# Designing a minibinder for an acylphosphatase

A tryptophan sits in a loop of an acylphosphatase from Alphaproteobacteria, offering its broad, flat ring to a partner protein. This enzyme was the target for a 94-residue minibinder, which a script altered one candidate at a time. Nothing was measured in a lab: every structure and every outcome was computed.

Target sequence: MPETAIHVYIEGRVQGVWFRGWTQKQAVKLGLSGWVRNLSDGRVEAVFAGEPAKVDTMLSLCRKGPPLARVDNITTSETDAPAGAGFETRPTT

Starting binder: SPKNMSKAEKEKEVAKLEKMVEKVGKAGTEKEMLKHVSDLIKKAKKVFQDKDFDFDADNFLKALKDPKKSKAEKEIIRKTFIDFMRSEQEEFLQ

Modelled complex:
């Protein structure tokens, strides 16, 4: 059963629009594990881990984001799956 | 201050917030909806304290007032606000 883990940086008007909570809700619906956080430089950072098709769906959702977001760019790279199950929000760093 | 609130006190505050959330969802006019959203934001800030909200209230209200946004777009924004508020209530009760 292949799984993948993808690290992302999301740029644009992506903070103050409930991106973290919205992301957690979508990831849970898709059965993905990982985390999301705001960065002090204005970006959103996340890791999505799980079934490749579900990770692809999550990335497609992130290109639009929650309704008030304007996503200008998403940078992706492969990464190791985070320890633990579930999808969490992390404090801004 | 919510840092020392009992579980019963938290549940009472969430019940008040949920009634206001319902008013947002049931508002029949844009003017009614904006009033209820504004009132709810003010109440939520008091109940949830100085939490790191991932939510810019001024930007949200500006979007709901924007005449260039369609009714369908504003309805999606209203539903997102409701989802946000209910998510904050769930966190508050944990």
């Amino acid at each position: 059963m292949p799984e993948t883990a993808i690290h992302v940086y999301i740029e644009g008007r992506v903070q103050g629009v409930w991106f973290r909570g919205w992301t957690q809700k979508q990831a849970v619906k898709l059965g993905l594990s990982g985390w999301v956080r705001n960065l002090s430089d204005g970006r959103v950072e996340a890791v999505f881990a799980g079934e490749p098709a579900k990770v692809d769906t999550m990335l497609s959702l992130c290109r639009k984001g929650p309704p008030l977001a304007r996503v200008d760019n998403i940078t992706t790279s492969e990464t190791d799956a985070p320890a633990g199950a579930g999808f969490e929000t992390r404090p801004t760093t | 201050s919510p840092k020392n609130m009992s579980k019963a006190e938290k549940e009472k505050e969430v019940a008040k917030l949920e009634k206001m959330v319902e008013k947002v969802g049931k508002a029949g006019t844009e003017k009614e909806m904006l009033k209820h959203v504004s009132d709810l934001i003010k109440k939520a800030k008091k109940v949830f304290q100085d939490k790191d909200f991932d939510f810019d209230a001024d930007n949200f209200l500006k979007a709901l007032k924007d005449p260039k946004k369609s009714k369908a777009e504003k309805e999606i924004i209203r539903k997102t606000f409701i989802d946000f508020m209910r998510s904050e209530q769930e966190e508050f009760l944990q």

In the starting model, that tryptophan, Trp18, lay against Thr80, Asp83, Phe84 and Ser87 of the binder's helix 4. The target's Pro67 and Leu68 formed a hydrophobic patch contacted by helices 3 and 4. Aspartates in helix 3 supplied salt bridges to the target's Arg20 and hydrogen bonds to the loop around its Gly16.

Each candidate was made from the best design so far, called the baseline, and compared with it.

## Asp83→Glu

The first substitution was Asp83→Glu, in helix 4, and the predicted outcome for binding was essentially no change. Glutamate keeps the negative charge and reaches one carbon farther. It rested against the target's Trp18, as aspartate had, and the starting design remained the baseline.

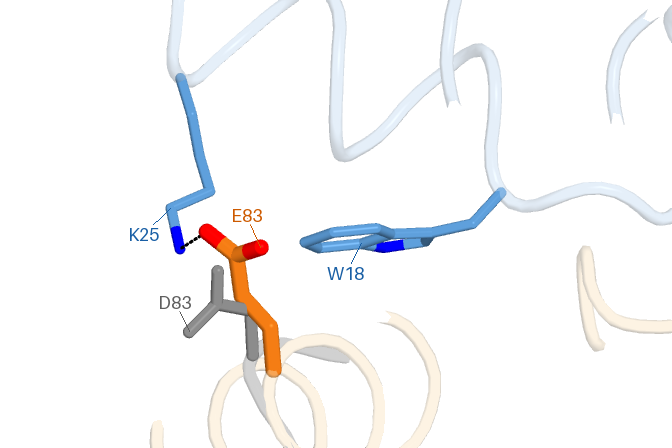
Asp83→Glu, with the old side chain in gray, the new one in orange, and the target's Trp18 and Lys25 in blue. Dashes in these pictures mark polar contacts in a single prediction; the discussion ignores those that don't recur across predictions.

## Phe60→Lys/Thr80→Asn

With Phe60→Lys/Thr80→Asn in place, the binder was predicted to fall far below the baseline. Phe60 in helix 3 had touched the target's Leu68, while Thr80 spanned its Trp18 and Pro67. The variant could not be placed reliably on the target. More polar side chains probably suited these hydrophobic partners poorly, though either substitution could have been responsible.

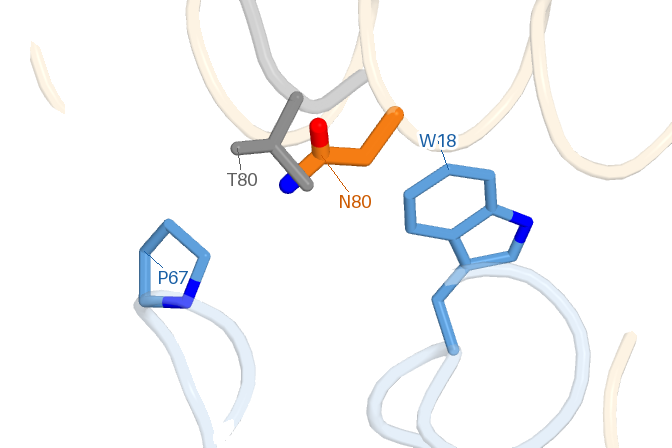
Thr80→Asn beside the target's Trp18 and Pro67.

## Asp52→Glu

The Asp52→Glu variant showed about the same predicted binding. Asp52, in helix 3, had formed a salt bridge with the target's Arg20 and a hydrogen bond to its Thr92. Glutamate made no lasting contact, which suggests that those interactions contributed little here. The baseline kept its aspartate.

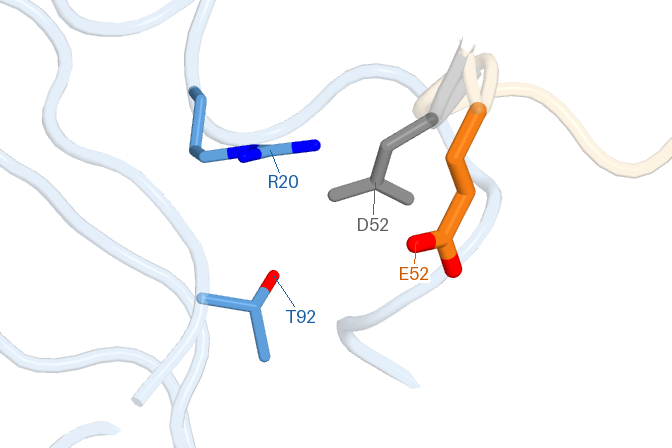
Asp52→Glu with the target's Arg20 and Thr92.

## Phe84→Val

Helix 4 next received Phe84→Val, and computed binding hardly moved. Valine still touched the target's Trp18, although the binder's Thr80 lost contact with that ring. An aromatic side chain therefore seemed unnecessary at position 84, but valine offered no gain and was not kept.

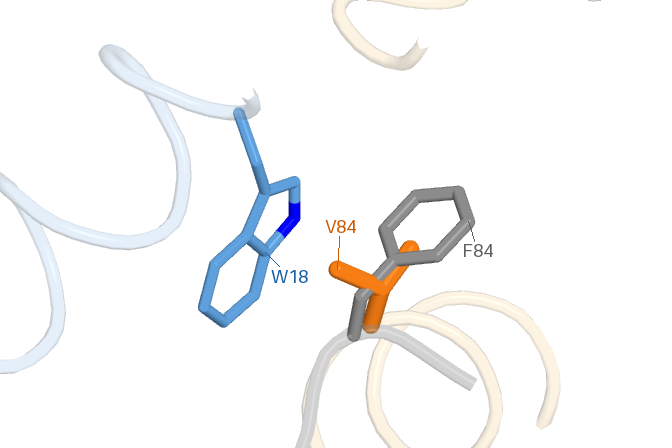
Phe84→Val next to the target's Trp18.

## Ala63→Val

Carrying Ala63→Val in helix 3, the binder roughly matched the baseline in the prediction. Both side chains met the target's Leu68, and the binder's Thr80 again lost its contact with the target's Trp18. The extra hydrophobic bulk apparently fitted without helping, so alanine stayed.

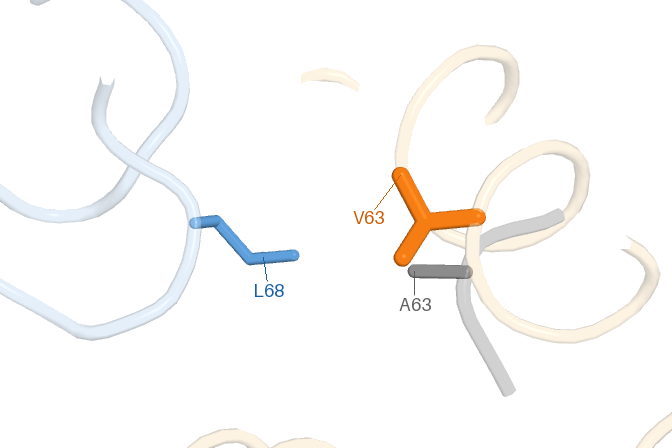
Ala63→Val beside the target's Leu68.

## Asp56→Trp

The Asp56→Trp variant showed sharply reduced predicted binding. Asp56, in helix 3, had nestled against the target's Gly16, with a hydrogen bond joining their backbones. With tryptophan there, no dependable binding arrangement emerged. Glycine lets another chain approach closely, and such a large ring plausibly obstructed that approach.

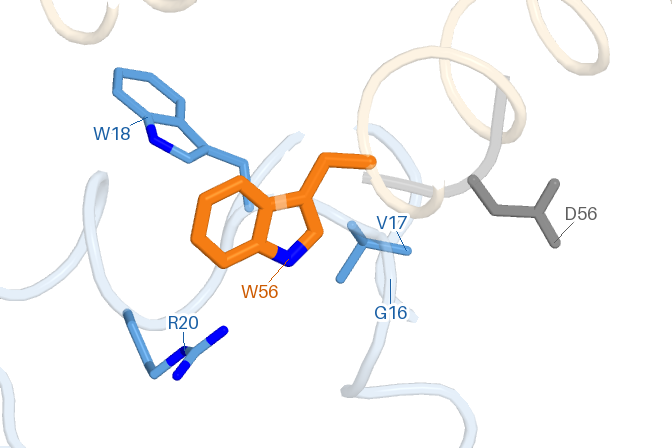
Asp56→Trp laid onto the earlier design's pose, with the target's Gly16, Val17, Trp18 and Arg20.

## Ala63→Glu/Ile76→Leu

Two substitutions came together in Ala63→Glu/Ile76→Leu, leaving modelled binding about where it was. Glu63 kept the contact with the target's Leu68 and added a salt bridge to its Arg13. In helix 4, Leu76 touched the target's Pro67 as isoleucine had. Pairing charges means giving up some of their contact with water, which may be why the bridge brought no evident benefit. Neither substitution was retained.

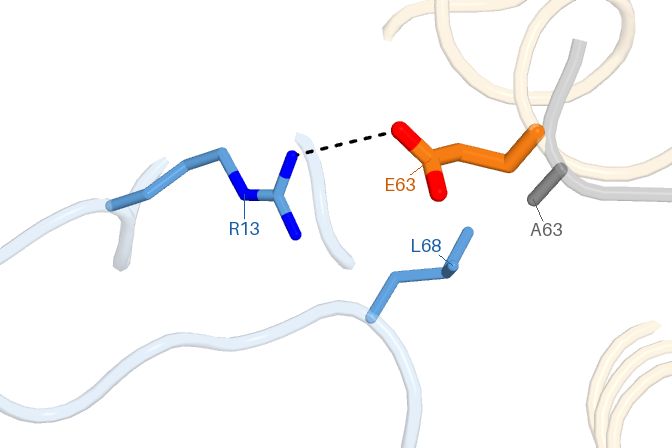
Ala63→Glu with the target's Arg13 and Leu68.

## Ser87→Asp

With Ser87→Asp in helix 4, the binder was predicted to perform much like the baseline. Aspartate stayed against the target's Trp18 and also reached its Lys25, though without forming a salt bridge. The position seemed to accept another small polar residue, and serine remained in the baseline.

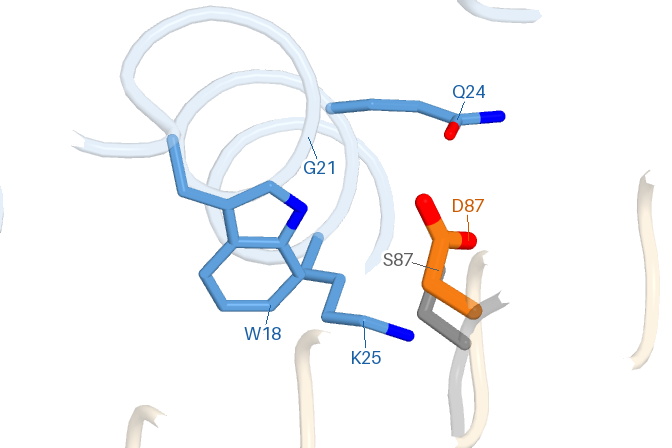
Ser87→Asp near the target's Trp18, Gly21, Gln24 and Lys25.

## Phe53→Tyr

The Phe53→Tyr variant showed reduced binding in the model. Neither residue at this helix 3 position made steady contact with the target. However, the neighboring Asp54 stopped touching the target's Trp18 and lost hydrogen bonds to the backbone of Trp18 and Phe19. The added hydroxyl may have acted indirectly, changing how the helix sat against the loop.

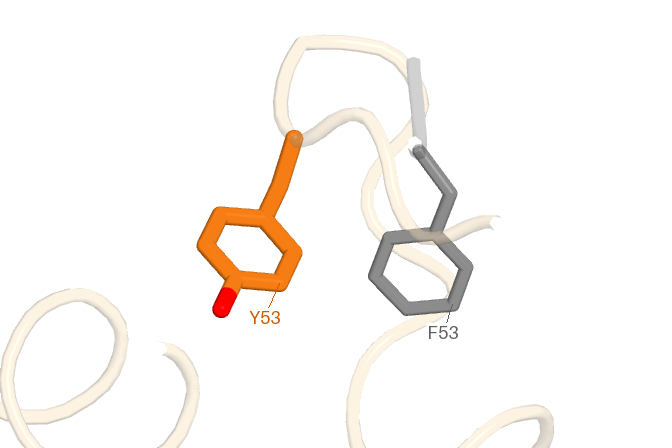
Phe53→Tyr, with the old binder laid onto the new pose and no target residue close enough to draw.

## Ile77→Gln

The next substitution was Ile77→Gln, in helix 4, and predicted binding declined. Glutamine still reached the target's Leu68, but the binder's Ala63 lost contact with that leucine, and its Thr80 with the target's Trp18. A polar amide was probably a poorer partner for leucine than isoleucine's branched hydrocarbon.

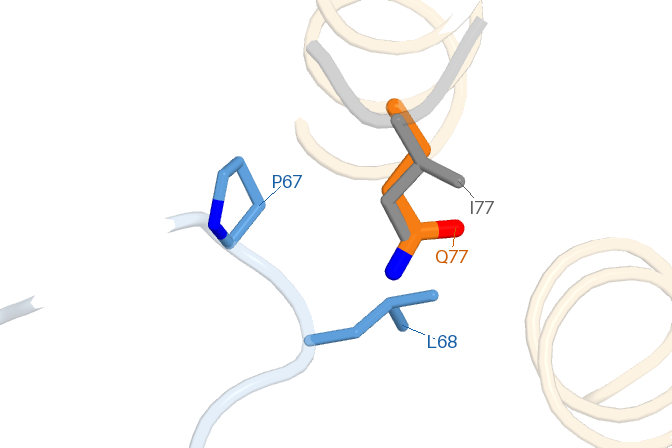
Ile77→Gln beside the target's Pro67 and Leu68.

## Ile76→Val

With Ile76→Val, the binder came out about level with the baseline in computed binding. Valine is one carbon smaller, yet it preserved the contact with the target's Pro67. Together with the earlier leucine, this suggested some freedom of shape among aliphatic residues here. The baseline was still the starting design.

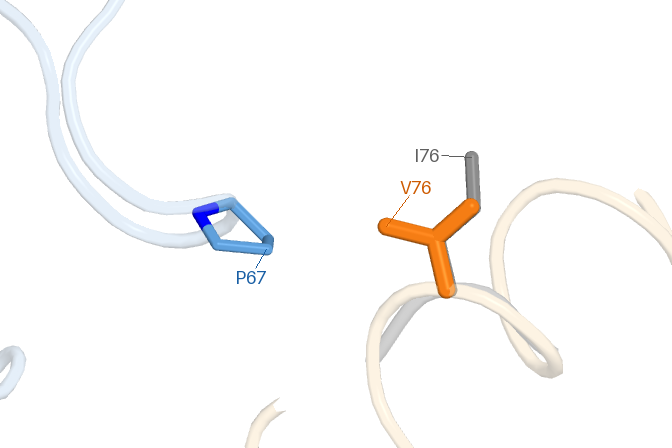
Ile76→Val next to the target's Pro67.

## Asp56→Ser

The Asp56→Ser variant showed greatly improved predicted binding and became the new baseline. Serine still lay against the target's Gly16, though the hydrogen bond between their backbones was gone, and the binder shifted its position. Its Phe55 now touched Gly16, its Asn59 hydrogen-bonded to that glycine's backbone, and its Phe60 reached the target's Trp18. In exchange, the binder's Asp54 gave up its packing against Trp18 and its hydrogen bonds to the backbone of Trp18 and Phe19.

A small, uncharged residue may have let helix 3 settle more favorably on the loop, a reading consistent with the poor result for tryptophan. Phe53→Tyr had cost the same Asp54 contacts, but with nothing gained in return.

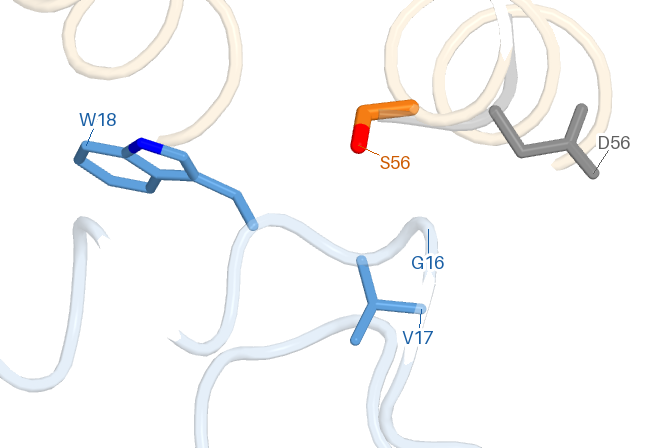
Asp56→Ser with the target's Gly16, Val17 and Trp18.

## Phe55→Lys/Thr80→Asp

Phe55→Lys/Thr80→Asp was added to the Ser56 baseline, and predicted binding dropped steeply. Lys55 still met the target's Gly16, and Asp80 its Trp18 and Pro67, but the binder's Ser56 and Ala63 lost their packing against Gly16 and Leu68, respectively. Placing charges against uncharged surfaces was probably costly, although the two effects could not be separated.

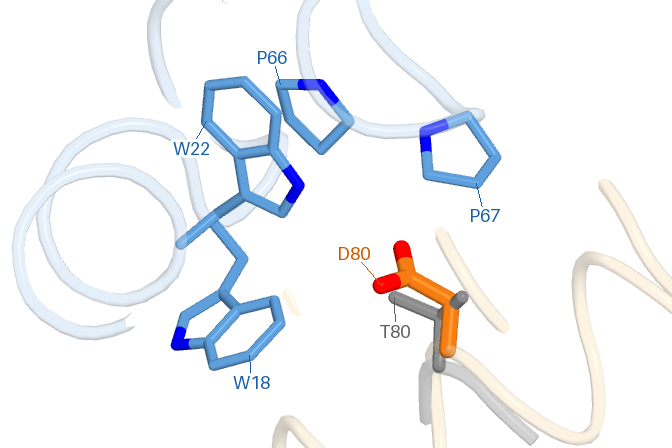
Thr80→Asp among the target's Trp18, Trp22, Pro66 and Pro67.

## Ser87→Ile

With Ser87→Ile in place, the binder was predicted to underperform the baseline by a wide margin. Isoleucine touched the target's Trp18 as serine had, while the binder's Ala63 came away from the target's Leu68. Since aspartate had been tolerated here in the starting design, the bulky hydrophobic branch may have been the difficulty, perhaps nudging the binder out of position.

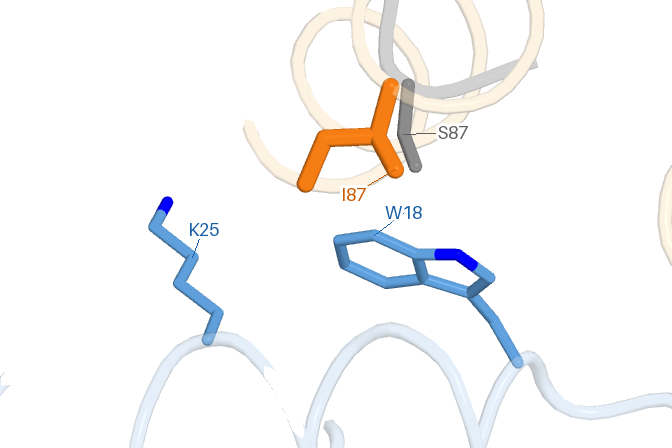
Ser87→Ile beside the target's Trp18 and Lys25.

## Ala63→Arg/Phe84→Arg

The Ala63→Arg/Phe84→Arg variant showed far weaker computed binding. The original residues had touched the target's Leu68 and Trp18, respectively, and the new complex was too uncertain to assign contacts. Long, positive side chains may be unwelcome at a site that already carries Arg13, Arg20 and Lys25, but neither substitution was tested alone.

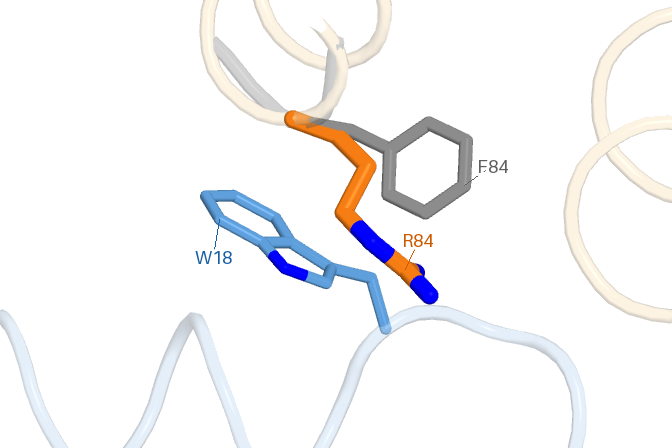
Phe84→Arg laid onto the earlier design's pose, with the target's Trp18.

## Asp52→Ser/Asp83→Asn

The binder then received Asp52→Ser/Asp83→Asn, and the predicted result was a decline. In the Ser56 baseline, Asp52 formed a salt bridge with the target's Arg20, and Asp83 with its Lys25. Ser52 offered a hydrogen bond to Arg20 instead, while Asn83 kept only the contact with the target's Trp18. Losing negative charge near these basic residues probably hurt. The Asp52 bridge had seemed dispensable earlier, but on a different baseline, so the cause remained unresolved.

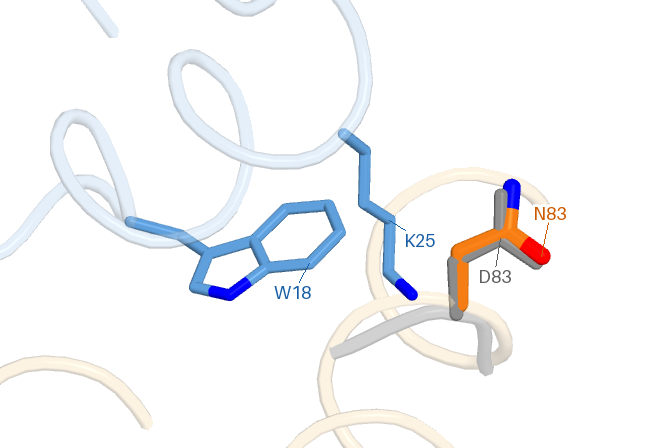
Asp83→Asn with the target's Trp18 and Lys25.

## Thr80→Val

With Thr80→Val, the binder fell far short of the baseline in the prediction. Valine has nearly threonine's shape, with a methyl in place of the hydroxyl, and it touched the same target residues, Trp18 and Pro67. The contacts did not explain the loss, though its size suggested some role for the hydroxyl.

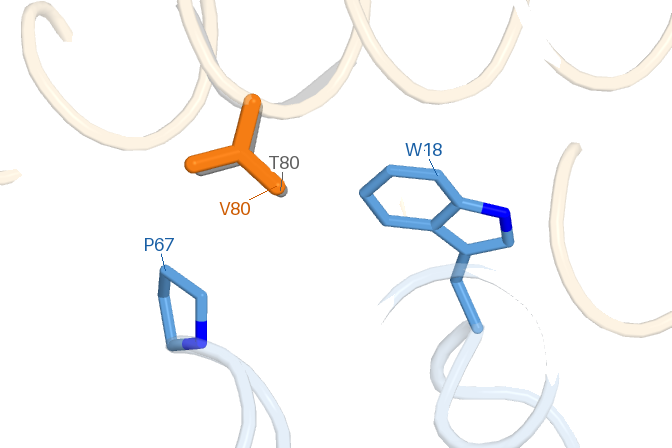
Thr80→Val beside the target's Trp18 and Pro67.

## Asp83→Glu/Phe84→Met

The Asp83→Glu/Phe84→Met variant showed improved predicted binding, and both substitutions joined Ser56 in the baseline. Both new residues stayed against the target's Trp18, and Glu83 packed against its Lys25 where aspartate had made a salt bridge. The binder's Ser56 also gained a hydrogen bond to the Trp18 backbone.

More flexible side chains may have fitted around the ring more comfortably. Glutamate alone had made little difference in the starting design, but neither substitution was isolated on this baseline, so the credit went to the pair.

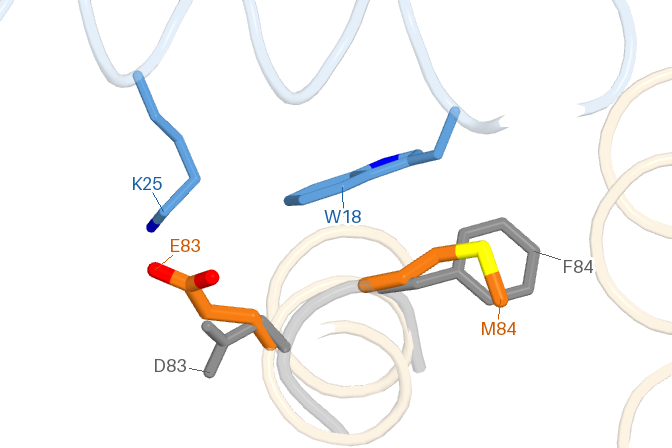
Asp83→Glu/Phe84→Met with the target's Trp18 and Lys25.

## Thr80→Lys/Glu83→Gly

Helix 4 was altered by Thr80→Lys/Glu83→Gly, and the outcome was a large fall in modelled binding. Both original residues had touched the target's Trp18, with Thr80 also meeting its Pro67 and Glu83 its Lys25. The variant found no convincing position on the target. Lysine may have crowded a hydrophobic spot, while glycine removed a side chain and could have loosened the helix.

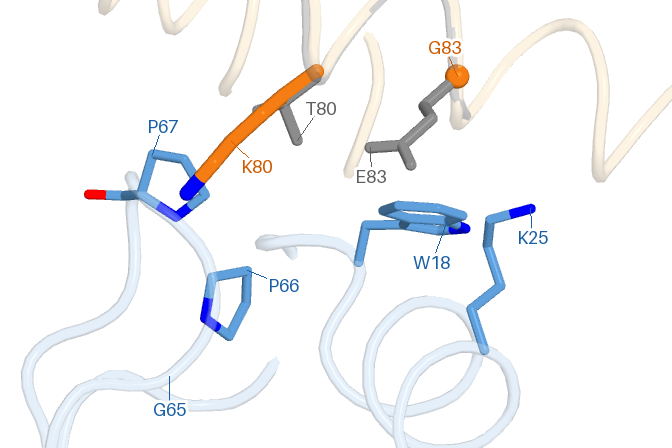
Thr80→Lys/Glu83→Gly laid onto the earlier design's pose, with the target's Trp18, Lys25, Gly65, Pro66 and Pro67.

## The final design: Asp56→Ser/Asp83→Glu/Phe84→Met

The best design carried Asp56→Ser/Asp83→Glu/Phe84→Met. It was predicted to bind far better than the starting binder, and its interface was modelled with confidence.

Final binder: SPKNMSKAEKEKEVAKLEKMVEKVGKAGTEKEMLKHVSDLIKKAKKVFQDKDFDFSADNFLKALKDPKKSKAEKEIIRKTFIEMMRSEQEEFLQ

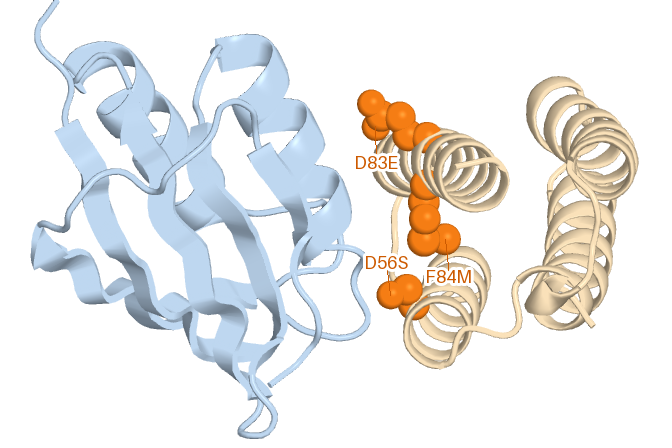
The final complex, with the target in pale blue, the binder in pale orange, and side chains that differ from the start as orange spheres.

## What this target wants from a binder

The predictions favored a close fit between helix 3 and the target's loop from Gly16 to Trp18. Small, neutral serine at binder position 56 gave the largest gain, and in the final model it hydrogen-bonded to the backbone of Val17 and Trp18. The binder's Phe55 and Asn59 also held this loop, while Asp54 was no longer among the contacts.

Around the target's Trp18, the favored binder residues were Phe60, Thr80, Glu83, Met84 and Ser87. Position 80 seemed to need threonine, since even valine was heavily penalized. Position 84 accepted several hydrophobic shapes, whereas position 87 did best small and polar. Acidic residues at 52 and 83 appeared to suit the target's Arg20 and Lys25, although individual salt bridges were an unreliable guide.

Against the target's Pro67 and Leu68, the predictions favored hydrophobic cover from the binder's Phe60, Ile76 and Ile77, with some latitude at 76 and at Ala63. They argued against bulk at 56 or 87, a polar amide at 77, and tyrosine at 53, even though that position made no steady contact. New positive charge at the interface also looked best avoided: every candidate that introduced lysine or arginine, always as part of a pair of substitutions, was predicted to bind far worse.